# Nanobody mutations against a TerB family tellurite resistance protein

Target, a bacterial TerB family tellurite resistance protein (possibly one domain of it): MAFSESAHRLKEMINKAIEDHKITRDEYDQIIHIATEDGHIDPQERALLAQLQDMIEDRSVRFTAK

Starting nanobody, numbered sequentially rather than by an antibody scheme: QVQLVESGGGLVQAGGSLRLSCAASGRTSSIVAMAWFRQAPGKEREFVAAVYRGGSTEYADSVKGRFTISRDNAKNTVFLQMNSLKPEDTAVYYCAAMKLISDYSDESEYDYWGQGTQVTVSS

Nothing here is measured: every structure and every effect on binding is a model's prediction.

## The CDR3 and CDR2 loops

I101L on the binder is predicted to reduce affinity relative to the starting design, our first incumbent. In CDR3, I101 lies against the target's I18, L48, Q51, L52 and M55, and its backbone hydrogen-bonds to N15. With leucine, the model cannot place the binder reliably. Leucine is just as large and similarly greasy but branches farther from the backbone, so this patch probably selects for shape.

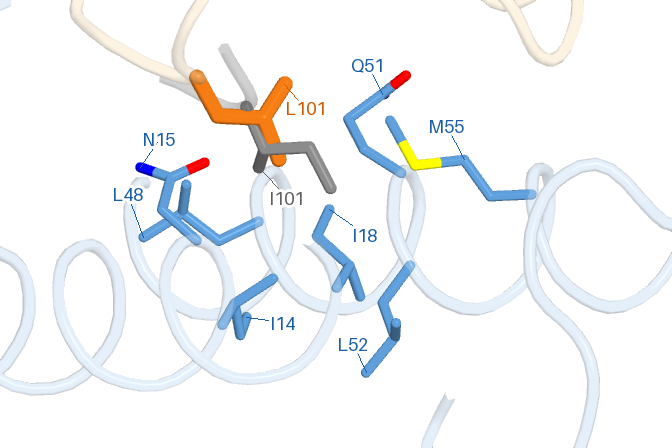
I101L with target I14, N15, I18, L48, Q51, L52 and M55; close-ups show the old side chain in gray, the new one in orange and target residues in blue. These views use one predicted model apiece and draw its polar contacts as dashes; the text goes by what most predictions agree on, which may be fewer bonds.

G54H takes predicted binding down against the incumbent. The binder's G54, in CDR2, makes a backbone hydrogen bond to the target's D54, and the histidine variant has no dependable docked structure. A backbone this close to the target may leave too little room for a ring.

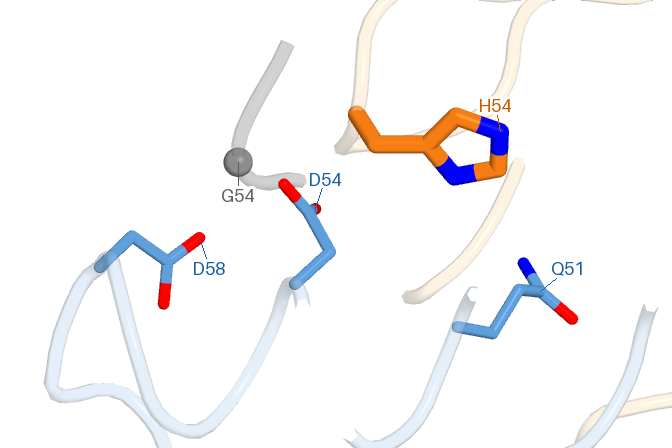
G54H with target Q51, D54 and D58.

The Y104R variant, built from the incumbent, is expected to be the weaker binder. Y104 in CDR3 covers the target's A47, whereas the arginine version leaves the binding mode uncertain. A flat ring is a natural partner for alanine's methyl group, and a flexible, charged chain is likely a poor substitute.

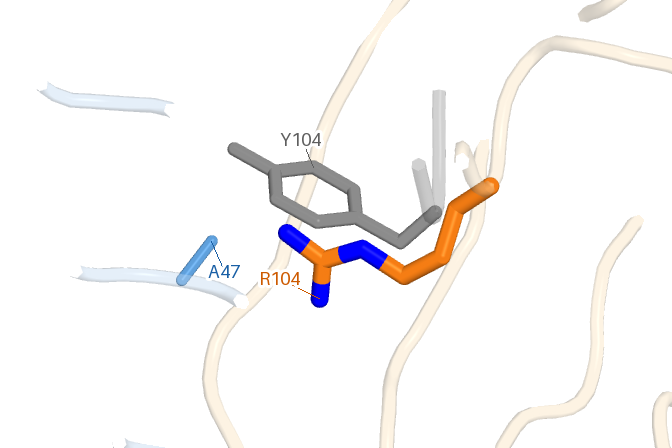
Y104R with target A47.

With D103S, the binder is modelled to hold the target more loosely. D103 in CDR3 rests against F3, in a loop near the target's N-terminus, and no trustworthy complex emerges with serine. That contact does not explain a need for aspartate, although the shorter side chain might lose some packing.

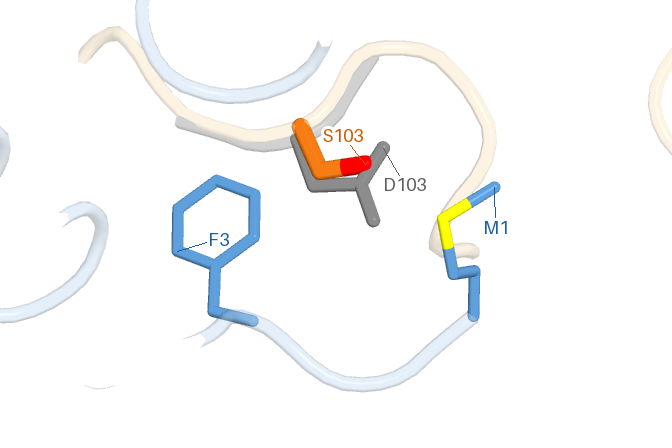
D103S laid onto the earlier design's pose, with target M1 and F3.

## Around target Q51

In the Y52W variant, the computed interaction is weakened. The binder's Y52, in CDR2, lies along the target helix at A50, Q51 and D54. Tryptophan keeps the aromatic character, yet the docking becomes unreliable. Its larger ring system may fit badly, or tyrosine's hydroxyl may matter.

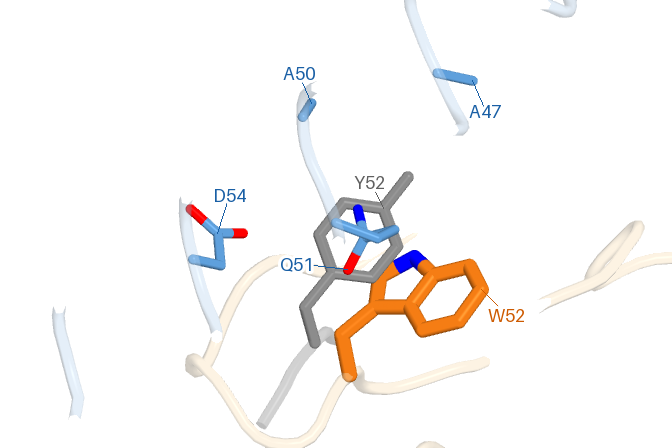
Y52W with target A47, A50, Q51 and D54.

S102H is also predicted to be an affinity-reducing mutation. S102 in CDR3 hydrogen-bonds through its backbone to the target's Q51, and the model finds no convincing placement for the variant. Histidine has the same backbone groups, so I would suspect that its bulk disturbs how the loop sits.

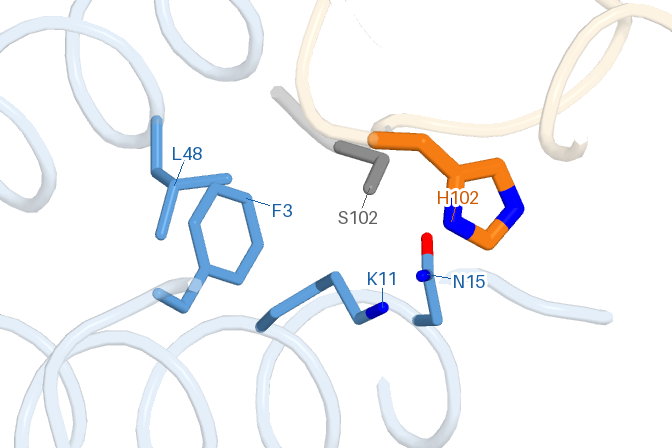
S102H with target F3, K11, N15 and L48.

I101H sends modelled binding down compared with the incumbent. Isoleucine's fit against target I18, L48, L52 and M55 gives way to an unresolved binding mode. A flat, polar imidazole plausibly suits these nonpolar neighbours in neither shape nor chemistry.

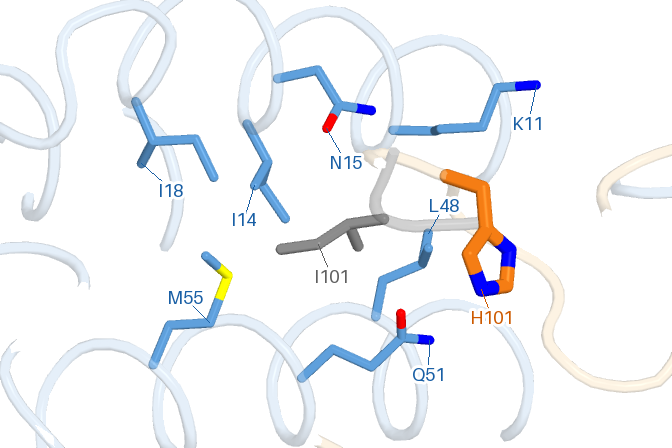
I101H laid onto the earlier design's pose, with target I14, N15, I18, L48, Q51 and M55.

## CDR2 beside target D54

The R53N variant comes out as the weaker binder in the prediction. The binder's R53 only grazes target D54, M55, D58 and S60, yet with asparagine the complex cannot be modelled with confidence. Such light contact explains little, but losing a positive charge near the target's aspartates could be costly.

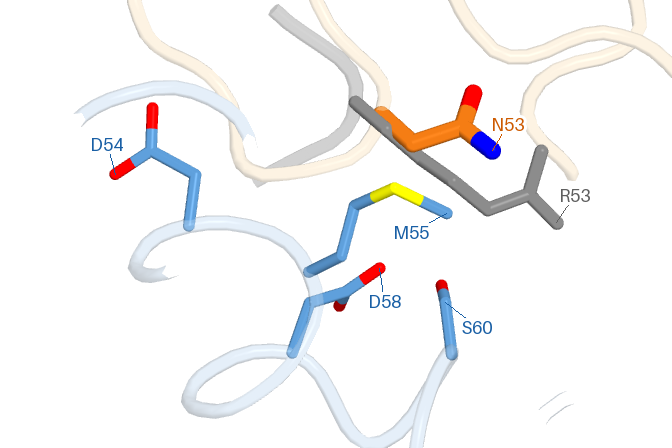
R53N with target D54, M55, D58 and S60.

Once S56D is introduced, the binder is expected to grip less tightly. S56 in CDR2 hydrogen-bonds to the target's D54, while the aspartate variant has no well-defined position on the target. The mutation would put two carboxylates close together, making repulsion a reasonable explanation.

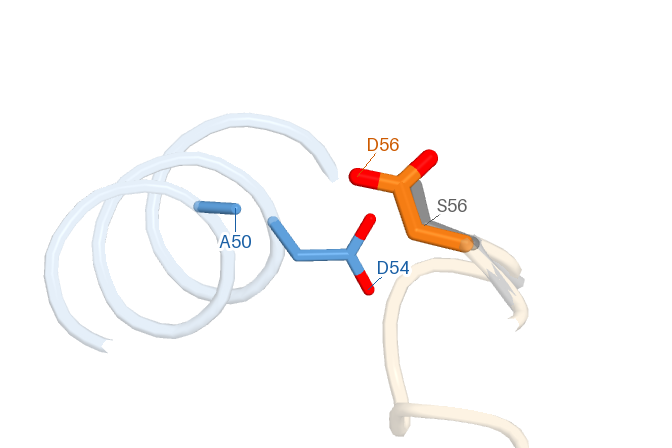
S56D laid onto the earlier design's pose, with target A50 and D54.

Y52A weakens the predicted interaction. It removes the ring that covers target A50, Q51 and D54, and the model loses confidence in the complex. With both tryptophan and alanine faring worse, the site seems to need a side chain of about tyrosine's dimensions.

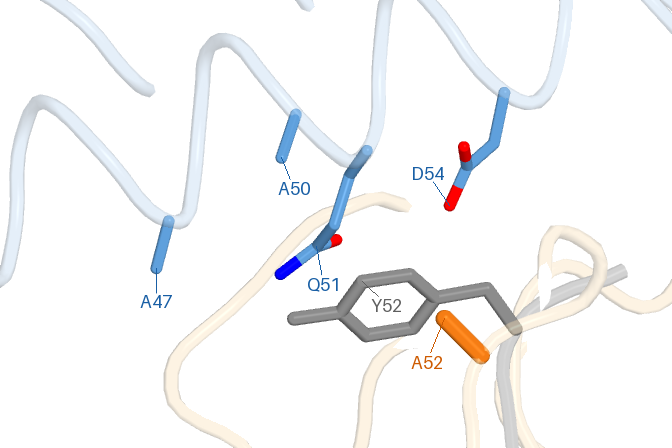
Y52A with target A47, A50, Q51 and D54.

## CDR3 beside target N15

I101T is computed to lower affinity. Threonine branches at the same carbon as isoleucine, but it is shorter and would bring a hydroxyl toward target I18, L48, L52 and M55. Its complex is again uncertain. Taken with leucine and histidine, this suggests that the patch needs isoleucine's length, branching and hydrophobicity together.

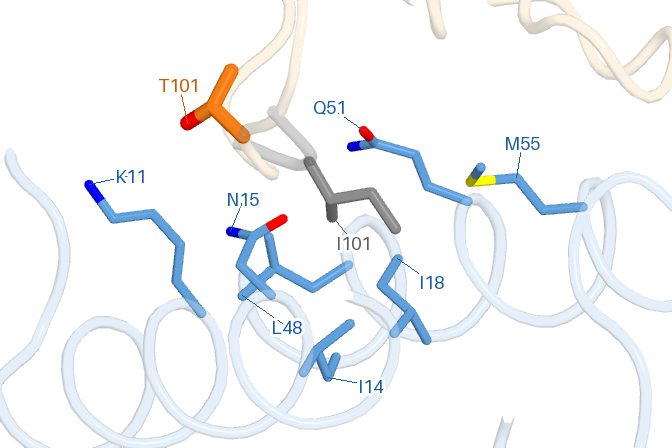
I101T laid onto the earlier design's pose, with target I14, N15, I18, L48, Q51 and M55.

L100E takes predicted binding up, and this variant becomes the incumbent. L100 in CDR3 sits against the target's N15, while E100 hardly reaches it. The new contacts appear nearby, where the binder's S102 now presses against target K11 and hydrogen-bonds to it. Leucine may gain little from a polar neighbour like asparagine, and glutamate may let the loop settle closer to K11. E100 shows no salt bridge of its own, so the benefit looks indirect.

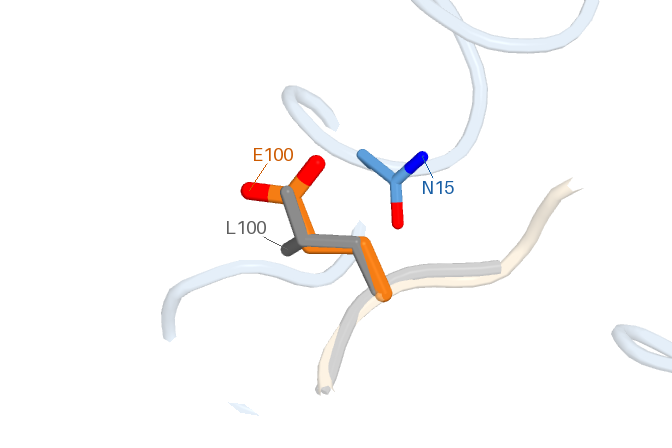
L100E with target N15.

## CDR2 along target A50 to S60

The G54A variant, built on L100E, is predicted to be a much stronger binder and takes over as the incumbent. A54 keeps the backbone hydrogen bond to target D54 and adds contact with target E57. The binder's S56 loses its hydrogen bonding to D54, which is evidently dispensable in this setting. A methyl group probably fills a small gap that histidine would overfill, and it may also steady the loop, since alanine is less flexible than glycine.

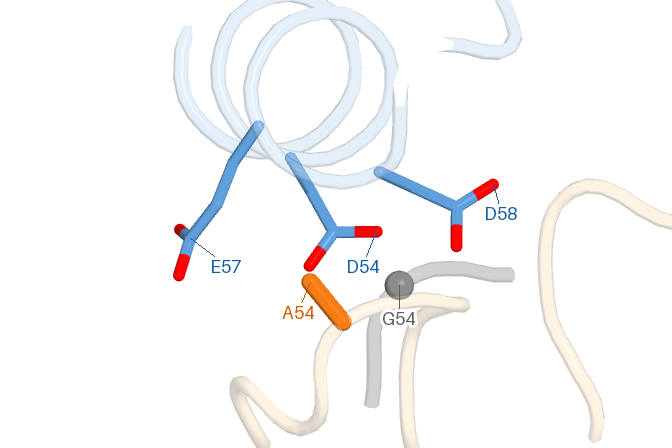
G54A with target D54, E57 and D58.

With R53Y, the binder is modelled to hold the target far more loosely than the incumbent does. In that incumbent, which carries L100E+G54A, R53 is well engaged: it forms a salt bridge with target D58, a hydrogen bond to S60 and a backbone hydrogen bond to D54. Tyrosine yields no credible complex. Like asparagine, it is neutral and cannot form the salt bridge, which points to arginine's charge and reach as the useful features.

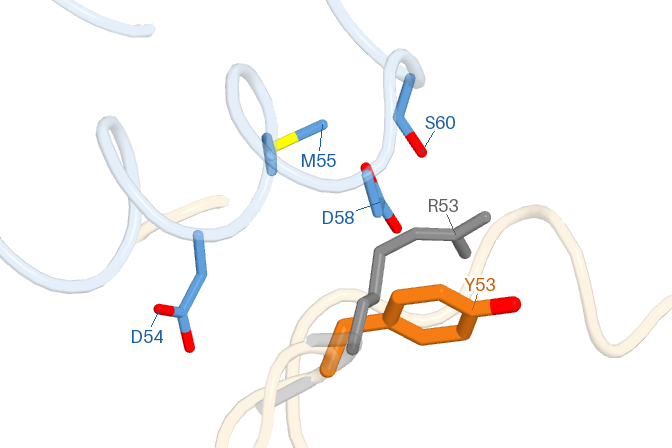
R53Y with target D54, M55, D58 and S60.

In the A54H variant, the predicted interaction is greatly weakened. Alanine's backbone bond to target D54 and its contact with E57 give way to a complex the model cannot pin down. Histidine now loses to both glycine and alanine here, consistent with space for a methyl but not a ring.

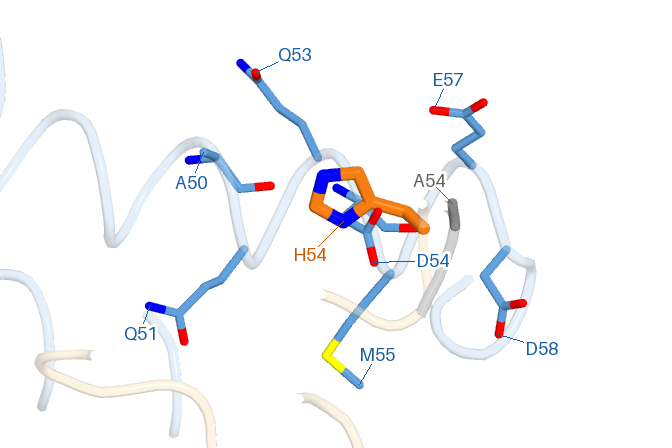
A54H laid onto the earlier design's pose, with target Q51, D54, M55, E57 and D58.

Y52Q is predicted to reduce affinity sharply. In the incumbent, Y52 still covers target A50, Q51 and D54, and with glutamine no reliable arrangement is found. Glutamine can hydrogen-bond but lacks a broad, rigid face. Together with tryptophan and alanine, it suggests that tyrosine's particular shape is what fits this helix.

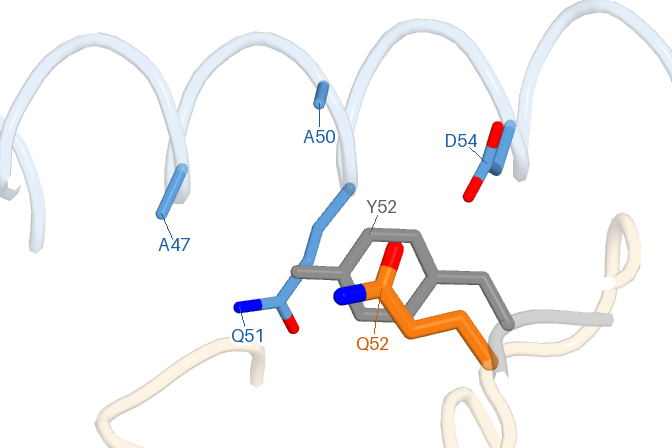
Y52Q with target A47, A50, Q51 and D54.

## The whole interface

The best design overall is L100E+G54A, with a confidently modelled interface and far better predicted binding than the start.

Final sequence: QVQLVESGGGLVQAGGSLRLSCAASGRTSSIVAMAWFRQAPGKEREFVAAVYRAGSTEYADSVKGRFTISRDNAKNTVFLQMNSLKPEDTAVYYCAAMKEISDYSDESEYDYWGQGTQVTVSS

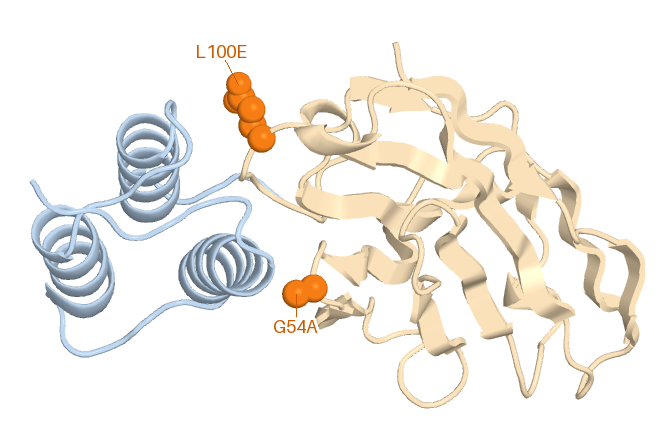
The final complex, with the target in pale blue, the binder in pale orange and the side chains that differ from the start as orange spheres.

In CDR3, the predictions favor isoleucine at binder position 101, set against target I14, I18, L48, Q51, L52 and M55, with its backbone bonded to N15. Around it they favor glutamate over leucine at 100, a small serine at 102 for K11 and Q51, aspartate at 103 beside F3, and tyrosine at 104 over A47.

In CDR2, they favor tyrosine at 52 along target A50, Q51 and D54, arginine at 53 for D58 and S60, and alanine at 54 against E57. The final model also has binder V32 against target M55, and salt bridges from binder E58 to target R46 and from binder E109 to target K11. These binder positions are never varied, so their importance is untested.

The changes to avoid, on these predictions, are reshaping or adding polarity to I101, swapping out the tyrosines at 52 and 104, shortening D103 to serine, removing the charge at 53, putting a ring at 54 or 102, and placing an acid at 56 next to the target's D54.